Side-chain replacements in an antibody Fv against a Thermococcus barophilus protein

The starting design is an antibody Fv modelled against a polymerase nucleotidyl transferase domain-containing protein from Thermococcus barophilus. Nothing here is measured: the structures are computed, and each change in binding is a model's estimate of interface quality.

Target sequence: MLEEVKRIILEESSKLGITVENVILFGSRARGNYRKDSDWDILIIVKEPLSRTEYRELWRRIYEKVELPADILIVSKKDFEKLKGLKGYVYYYASKEGVKI

Starting design: VH: EVKLVESGGGLVQPGGSLSLSCAASGFYQNLLMMTWVRQPPGKALEWLALIDELLPEGTTEYSASVKGRFTISRDNSQSILYLQMNALRAEDSATYYCTRVMFMPGLAQYWGQGTTLTVSS VL: DIQMTQSPASLSVSVGETVTITCRATKNIKKDLAWYQQKQGRSPQLLVYAASKLRDGVPSRFSGSGSGTQFSLRINSLQSEDFGNYYCQHYDDFPSTFGGGTKLEIK

This is the structural model for those sequences.
């Protein structure tokens, strides 16, 4: 299930020339306290900052093909590293409780 | 579970001001892409404003119909979204919804139940 | 700005019928189109995104199709709970805009 999601992410990113550094599951699914109908919170860390156009195109391609009720966020490695220490931002929680997939 | 509850609607005279609130729960407290959407009685939905909380500096976007009059803002410590509305006009009469988007502008995954503003002279 | 033209504006049908609602964009929006259902007195609910993807929990009698500038929402074997208003919306660029809506009412 998550293996298929990762495969889709890597495949669609490659088609757009976008290098994925990590894919992180976070939120209730990563903590193990989820409901059956909970969304899958997924953070995609890409090597280079994306233009607005690149973000939208990659997001669209992934979301169209993913079968899960997924909440997908894409961030550059630079921004993730800058922000992961700031409590109250998604990047902090992804860094503390997230699971690489 | 995600829950959004709007409040603060009411009756206001033209030229007046009003602030709407949206209490959010079931999310990470301060990491939301949120919008305001309105619906005049018996009419179509209209997107109004977006706040992007993915970065500390944040980003806001407004429809042309409200830019300069409405201000979207957020108190992350309380998980409350605000819409400050100034220079109100009769055409601003509507039910106002807060929504959570799926990290693309305008795609509203979750909706509140709405709060109604009436602007009449 | 991209405008969405939705048709028909209203439709009077019986339970068990199949209906199709259409939406046209003034610019190529690829598949960046959503459909919402709004029952009387309630807030809108997302049904379809990416033109054809059903939101989890949406019955399979709903289907979306289209790309570019022409899109459709089809409801097979209409149920009593399906009556209400339907809106298309693009999220291709700012500002996002909605279609004018389709009122689906019981005959």
């Amino acid at each position: 299930m998550l293996e298929e999601v990762k495969r889709i992410i890597l495949e669609e990113s490659s088609k757009l020339g976008i290098t994925v550094e990590n894919v992180i599951l976070f939120g209730s699914r990563a903590r193990g306290n989820y409901r059956k109908d909970s969304d899958w919170d997924i953070l995609i860390i890409v090597k280079e900052p994306l233009s607005r156009t690149e973000y939208r195109e990659l997001w669209r391609r992934i979301y169209e093909k993913v079968e899960l009720p997924a909440d997908i966020l894409i961030v550059s490695k630079k921004d993730f590293e800058k922000l992961k220490g700031l409590k109250g931002y998604v990047y902090y929680y992804a860094s503390k409780e997230g699971v690489k997939i | 579970e995600v829950k959004l509850v709007e409040s603060g609607g009411g009756l206001v005279q033209p030229g007046g001001s009003l602030s709407l609130s949206c209490a959010a729960s079931g999310f990470y407290q301060n990491l939301l892409m949120m919008t305001w959407v309105r619906q005049p009685p018996g009419k179509a939905l209209e997107w109004l404003a977006l706040i992007d909380e993915l970065l500390p500096e944040g980003t806001t976007e407004y429809s042309a119909s409200v830019k300069g009059r409405f201000t979207i803002s957020r108190d992350n410590s309380q998980s409350i979204l605000y819409l400050q509305m100034n220079a109100l006009r009769a055409e601003d009469s509507a039910t106002y919804y807060c929504t959570r988007v799926m990290f693309m502008p305008g795609l509203a995954q979750y909706w509140g139940q709405g709060t109604t503003l009436t602007v009449s002279s | 700005d991209i405008q969405m033209t939705q048709s028909p504006a209203s439709l009077s049908v019986s339970v068990g019928e199949t209906v199709t609602i259409t939406c046209r964009a003034t610019k190529n929006i690829k598949k960046d189109l959503a459909w919402y259902q709004q029952k009387q007195g309630r807030s809108p609910q997302l049904l379809v995104y990416a033109a054809s993807k059903l939101r989890d929990g949406v019955p399979s009698r709903f289907s979306g199709s289209g790309s570019g500038t022409q899109f459709s929402l089809r409801i097979n074997s209409l149920q009593s709970e399906d009556f209400g208003n339907y809106y298309c919306q693009h999220y291709d660029d700012f500002p996002s805009t909605f279609g004018g809506g389709t009122k689906l009412e019981i005959k």

Numbering is sequential along each chain, with no antibody scheme applied. CDR-H3 lies between the target's helical Trp59 and Tyr63 and its strand from Asp71 to Leu73. CDR-H1 and CDR-H2 cover the region around target Tyr89, while VL faces the helix carrying target Arg52, Arg56 and Arg60. Each candidate is made from the working design, the best so far, and compared with it.

Candidate 1. VH Asn30Thr replaces a CDR-H1 residue that hydrogen-bonds to the backbone of target Gly88. Predicted stability is essentially unchanged, and the working design stands. Threonine makes no lasting contact, but new interactions elsewhere, including a salt bridge from VH Glu61 to target Arg52, may compensate.

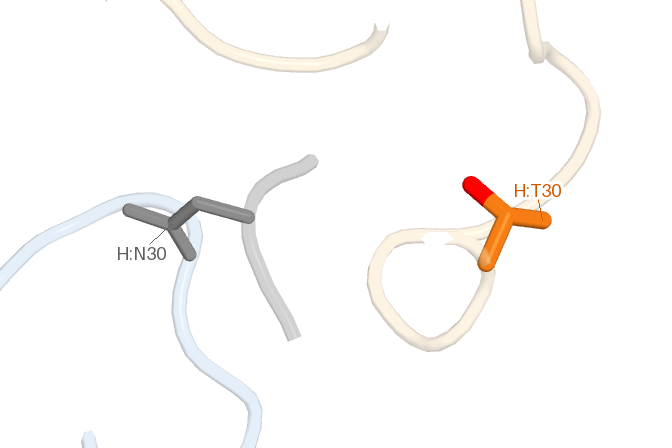
VH Asn30Thr, with the old binder laid onto the new pose and no target residue near enough to draw; close-ups show old side chains in gray, new ones in orange and target residues in blue. In every panel, a dashed line is a polar contact in that particular model; the text counts only contacts that most of the models share.

Candidate 2. VH Gln109Arg changes a CDR-H3 residue hydrogen-bonded to target Asp39. The replacement is predicted to stabilize the complex and enters the working design. Arginine forms a salt bridge with Asp39, and a positive charge probably suits this acidic loop better than a neutral amide.

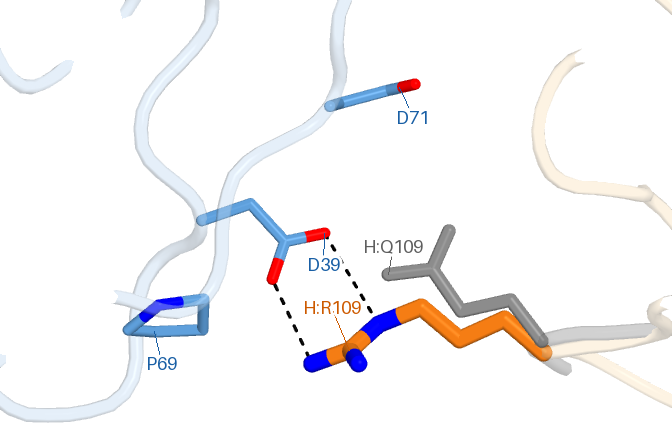
VH Gln109Arg with target Asp39, Pro69 and Asp71.

Candidate 3. VH Tyr28Arg/Glu53Asn comes with VL Lys53Arg. VH Tyr28 rests against target Phe26, Val90 and Tyr93 and hydrogen-bonds to Glu97 and the Gly27 backbone. VH Glu53 grazes target Tyr89, and VL Lys53 bonds to the backbone of target Glu64 and Val66. The result is a predicted gain, and all three carry forward. VH Arg28 pairs with target Glu97, despite the nearby positive Arg31. VH Asn53 reaches the target's Gly88 backbone and Tyr89, while VL Arg53 keeps the backbone bonds. The new polar pairings may help, though no replacement is tested alone.

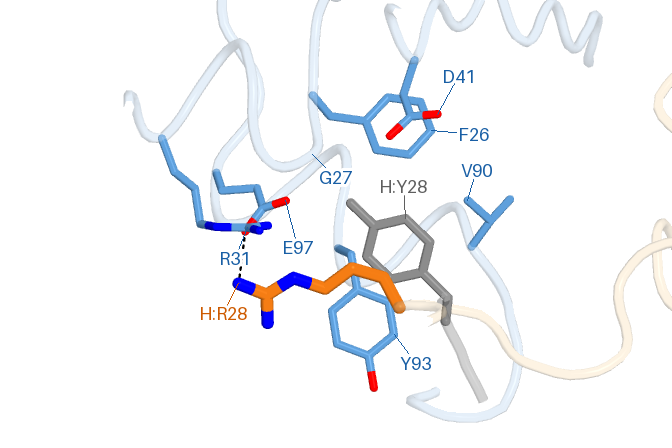
VH Tyr28Arg with target Phe26, Gly27, Arg31, Asp41, Val90, Tyr93 and Glu97.

Candidate 4. VH Phe103Ser alters a CDR-H3 residue now lying against target Tyr55, Arg56 and Trp59. This is predicted to destabilize the complex and is dropped. Serine hydrogen-bonds to target Trp59, Asp71 and the Ile72 backbone, but these bonds apparently cannot substitute for a broad aromatic surface.

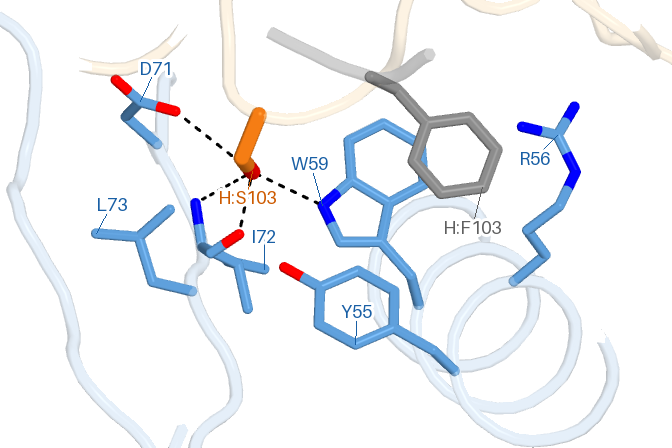
VH Phe103Ser with target Tyr55, Arg56, Trp59, Asp71, Ile72 and Leu73.

Candidate 5. VL Asp32Leu replaces a CDR-L1 salt-bridge partner of target Arg60. A predicted loss follows, leaving the working design as it is. Leucine touches target Arg60 and Tyr63, but the charge pair is gone and VH Phe103 slips off target Tyr55 and Arg56. In this setting, the new hydrophobic contact seems insufficient to cover those costs.

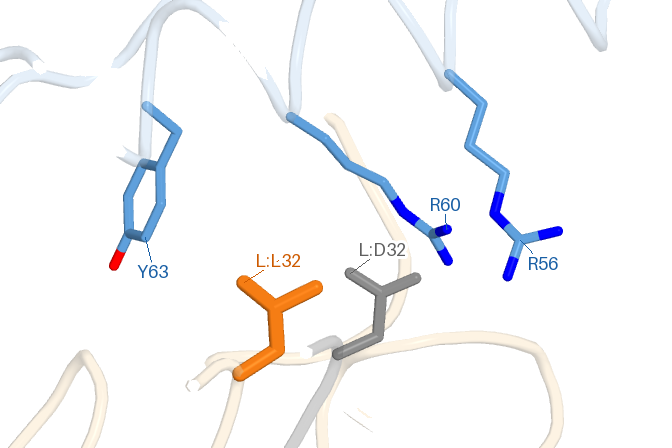
VL Asp32Leu with target Arg56, Arg60 and Tyr63.

Candidate 6. VH Leu55Tyr/Arg100Lys is combined with VL Tyr91Thr. VH Leu55 touches target Asp79, VH Arg100 pairs with target Asp71, and the VL Tyr91 backbone bonds to target Arg56. The set is predicted to destabilize the complex and is discarded. VH Tyr55 hydrogen-bonds to Asp79 and VH Lys100 keeps the salt bridge, but VL Thr91 loses contact. VH Phe103 and Met104 also let go of target Arg56, so a looser hold on that helix may be responsible.

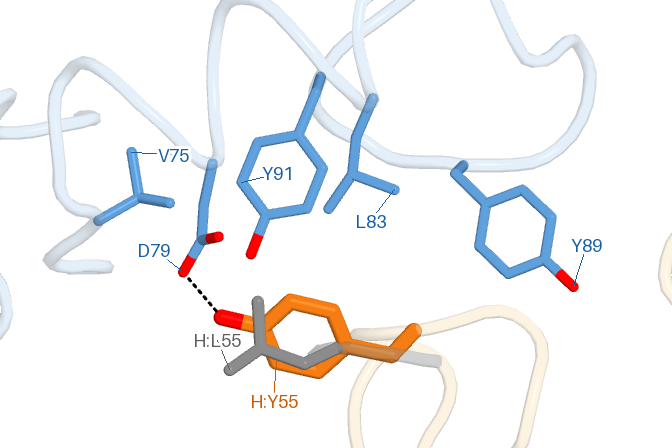
VH Leu55Tyr with target Val75, Asp79, Leu83, Tyr89 and Tyr91.

Candidate 7. VH Met102Asn changes a CDR-H3 side chain resting against target Asp71. The predicted loss is large, and methionine stays. Asparagine touches target Trp59 instead, while VH Phe103 loses both Trp59 and Arg56. The damage may come from rearranging this version of the loop more than from losing methionine's own contact.

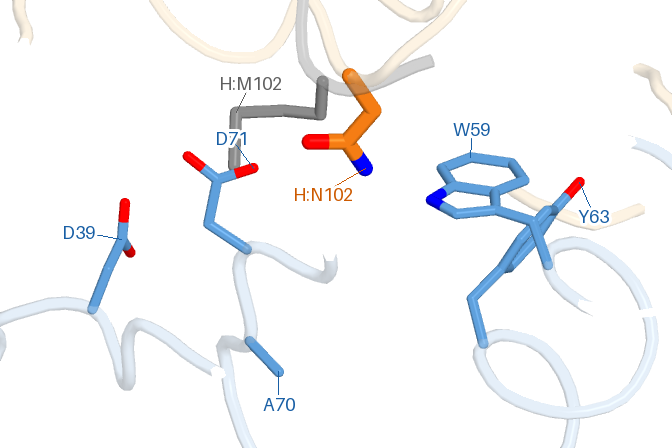
VH Met102Asn with target Asp39, Trp59, Tyr63, Ala70 and Asp71.

Candidate 8. VH Met104Gly removes the side chain of a residue whose backbone bonds to target Arg56. It is predicted to destabilize the complex and is not kept. Glycine only brushes target Trp59, the Arg56 bond disappears, and VL Asp32 loses its salt bridge to target Arg60. With these neighbors, added flexibility may unsettle the loop.

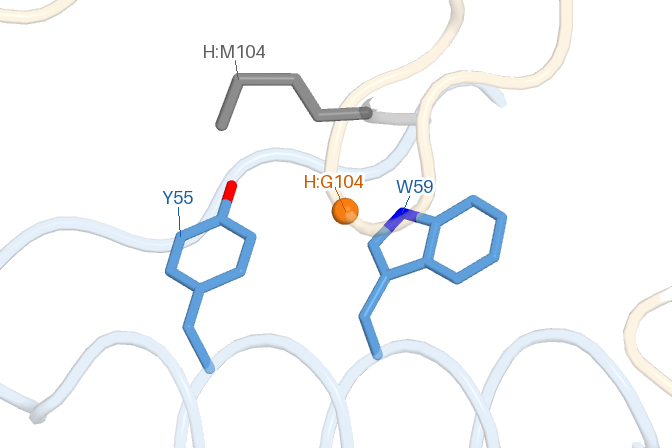
VH Met104Gly with target Tyr55 and Trp59, the old binder laid onto the new pose.

Candidate 9. VH Phe103Val/Leu107Met accompanies VL Tyr91Trp. VH Phe103 covers target Tyr55, Arg56 and Trp59, VH Leu107 skims Trp59 and Tyr63, and the VL Tyr91 backbone holds Arg56. A large predicted loss rules the set out. VH Val103 retains only target Trp59, and neither other new residue keeps a contact. The missing phenyl ring is a plausible cause, though its share cannot be separated.

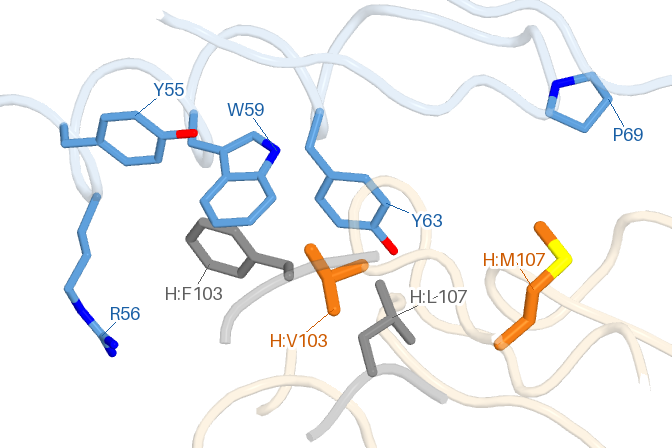
VH Phe103Val/Leu107Met with target Tyr55, Arg56, Trp59, Tyr63 and Pro69.

Candidate 10. VH Phe103Leu is joined by VL Tyr49Leu/Tyr91Glu. VH Phe103 and VL Tyr91 have the contacts just described, and framework VL Tyr49 leans on target Tyr63. The combination is predicted to destabilize the complex greatly and is set aside. Both VL positions keep their contacts, but VH Leu103 offers only a backbone bond to target Asp71, and VH Arg28 loses target Glu97. Hydrophobicity alone may not be enough at VH 103.

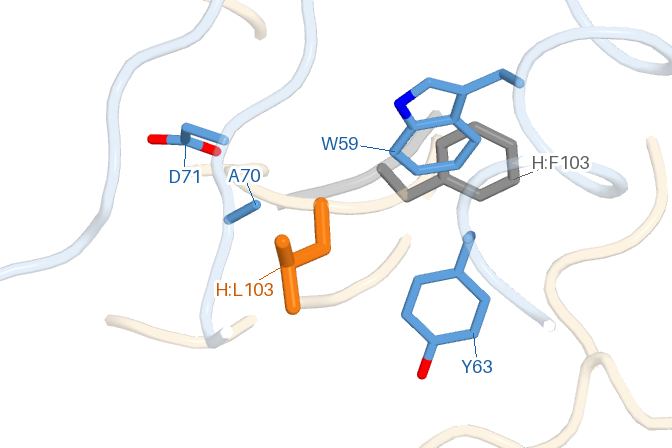
VH Phe103Leu with target Trp59, Tyr63, Ala70 and Asp71, the old binder laid onto the new pose.

Candidate 11. VH Phe103Gly/Met104Asp is paired with VL Arg53His. The VH residues hold the target helix around Arg56, and VL Arg53 bonds to the backbone of target Glu64 and Val66. The outcome is a predicted loss, so none is retained. VH Asp104 forms a salt bridge with target Arg56, but VH Gly103 makes only glancing contact and VL His53 merely rests against Glu64. The charge pair probably cannot repay the lost ring and backbone bonds.

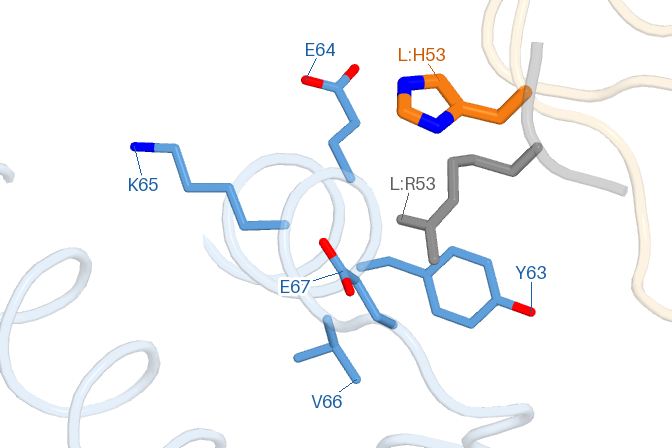
VL Arg53His with target Tyr63, Glu64, Lys65, Val66 and Glu67.

Candidate 12. VH Leu32Arg changes a CDR-H1 residue that touches target Leu73. The complex is predicted to be destabilized, and the working design keeps leucine. Arginine forms salt bridges with target Asp41 and Asp71, while VH Met102 leaves Asp71. Arginine may compete with the present CDR-H3 for that site, but the contacts do not clearly explain the loss.

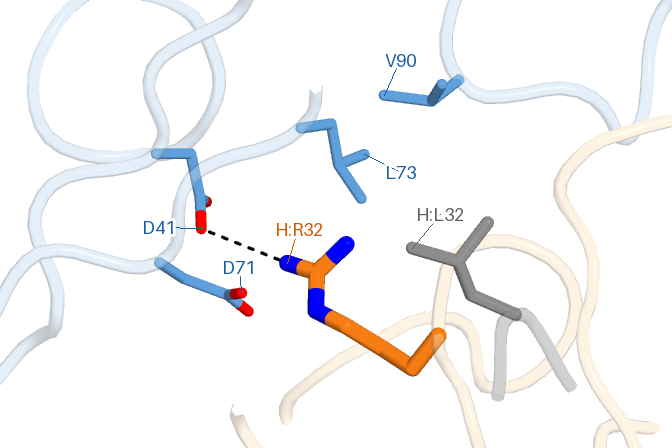
VH Leu32Arg with target Asp41, Asp71, Leu73 and Val90.

Candidate 13. In VL Lys30Arg/Asp92Pro/Phe94Gly, Lys30 starts beside the similarly charged target Arg60, the Asp92 backbone bonds to target Arg56, and Phe94 lies against target Arg52. This gives a predicted loss and goes no further. VL Arg30 pairs with target Glu57 and Glu64 but still crowds Arg60. VL Pro92 and Gly94 hardly reach the target, so the weakened CDR-L3 contacts may outweigh the new salt bridges.

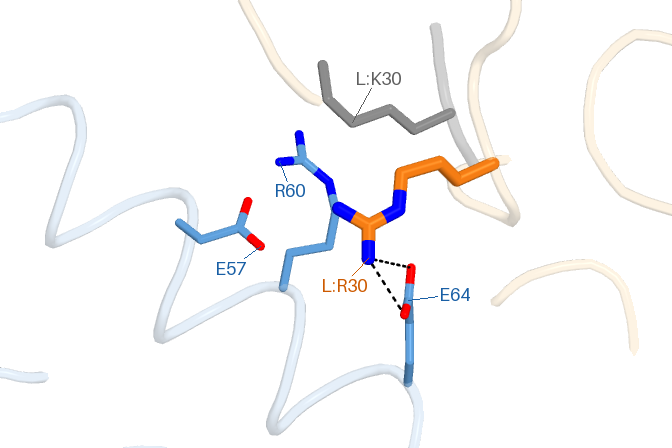
VL Lys30Arg with target Glu57, Arg60 and Glu64.

Candidate 14. VH Leu55Thr comes with VL Lys30Tyr/Asp32Leu. VH Leu55 touches target Asp79, and both VL residues contact target Arg60, Asp32 through a salt bridge. Together they are predicted to stabilize the complex, and the candidate becomes the working design. The Fv settles into a different position, with VH Thr55 against target Leu83, VL Tyr30 against Arg60, and VL Leu32 against Trp59 and Tyr63. VL Leu32 alone gave a predicted loss, so its partners seem to matter. Removing the lysine beside Arg60 may make the aspartate dispensable.

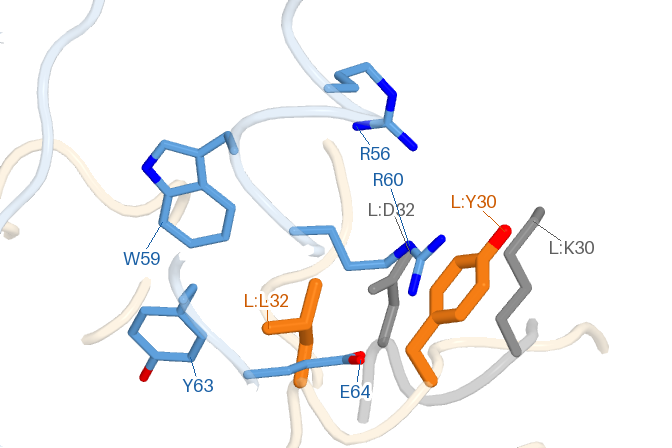
VL Lys30Tyr/Asp32Leu with target Arg56, Trp59, Arg60, Tyr63 and Glu64.

Candidate 15. VH Met102Asn/Met104Gly is combined with VL Asp93Ser. VH Met102 touches target Asp71, VH Met104 now lies against Trp59 and Tyr63, and VL Asp93 pairs with Arg52 and Arg56. There is no appreciable predicted change, and the working design stands. VH Asn102 stays against Asp71, VH Gly104 grazes Trp59, and VL Ser93 loses contact. The contacts do not explain this tolerance, although the altered pose may depend less on the two methionines.

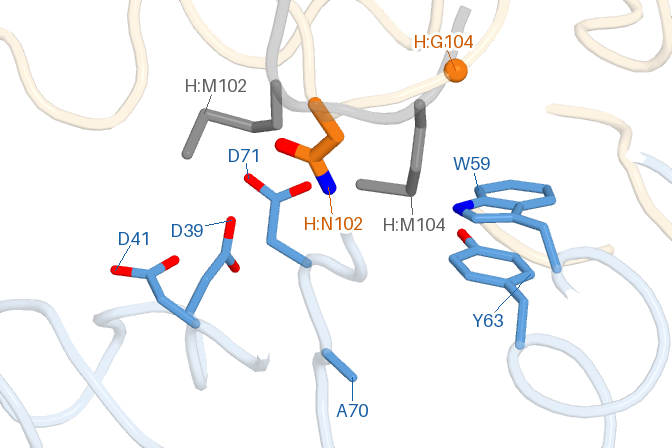
VH Met102Asn/Met104Gly with target Asp39, Asp41, Trp59, Tyr63, Ala70 and Asp71.

Candidate 16. In VH Leu32Arg/Met104Gly/Pro105Gly, Leu32 currently has no lasting target contact, Met104 touches target Trp59 and Tyr63, and Pro105 touches Trp59. A predicted gain brings all three into the working design. VH Arg32 pairs with target Asp41 and Asp71, the VH Gly104 backbone bonds to Arg56, and VH Gly105 makes no contact. VH Met102 moves from target Asp71 to Trp59. The first two replacements each gave a predicted loss alone on an earlier design. Here the leucine has no contact to give up, and a more flexible CDR-H3 may accommodate arginine, though neither idea is tested separately.

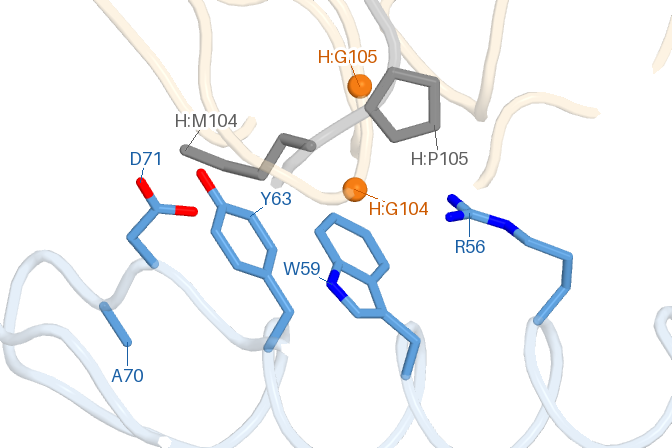
VH Met104Gly/Pro105Gly with target Arg56, Trp59, Tyr63, Ala70 and Asp71.

Candidate 16 is the best design overall, with a confidently modelled interface and a large predicted gain over the start. It carries VH Tyr28Arg/Leu32Arg/Glu53Asn/Leu55Thr/Met104Gly/Pro105Gly/Gln109Arg and VL Lys30Tyr/Asp32Leu/Lys53Arg.

Final design: VH: EVKLVESGGGLVQPGGSLSLSCAASGFRQNLRMMTWVRQPPGKALEWLALIDNLTPEGTTEYSASVKGRFTISRDNSQSILYLQMNALRAEDSATYYCTRVMFGGGLARYWGQGTTLTVSS VL: DIQMTQSPASLSVSVGETVTITCRATKNIYKLLAWYQQKQGRSPQLLVYAASRLRDGVPSRFSGSGSGTQFSLRINSLQSEDFGNYYCQHYDDFPSTFGGGTKLEIK

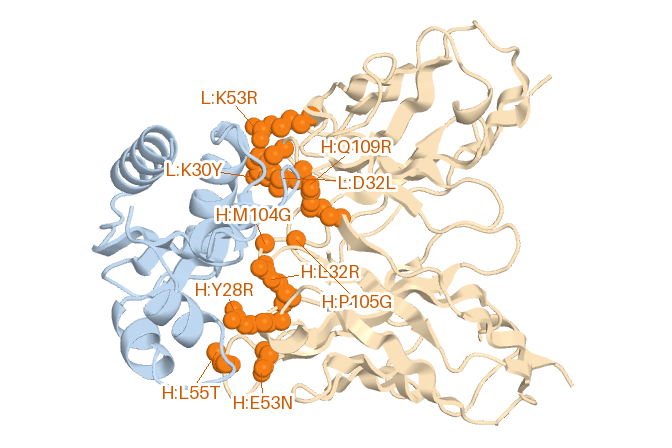
The whole final complex, with the target in pale blue, the binder in pale orange and side chains that differ from the start as orange spheres.

For this target, the predictions favor phenylalanine at VH 103, which finally lies against target Phe26, Asp71, Ile72 and Leu73. Around it they favor arginines facing acidic residues: VH 109 at target Asp39, the only gain from a lone replacement, VH 28 at Glu97 and, with suitable neighbors, VH 32 at Asp41 and Asp71.

The favored design meets target Trp59, Arg60 and Tyr63 with hydrophobic or aromatic side chains at VH 102 and VL 30, 32 and 91. Aspartates at VL 92 and 93 face the helix's arginines, though the latter may be dispensable. VH Asn53 and VL Arg53 supply hydrogen bonds to exposed target backbone.

The predictions argue against shrinking VH Phe103, since every candidate that does so loses, and against trading away packing simply to add polar bonds. VH Arg32, VH Gly104 and VL Leu32 are favored only in combination with other replacements, so each needs to be judged with its neighbors.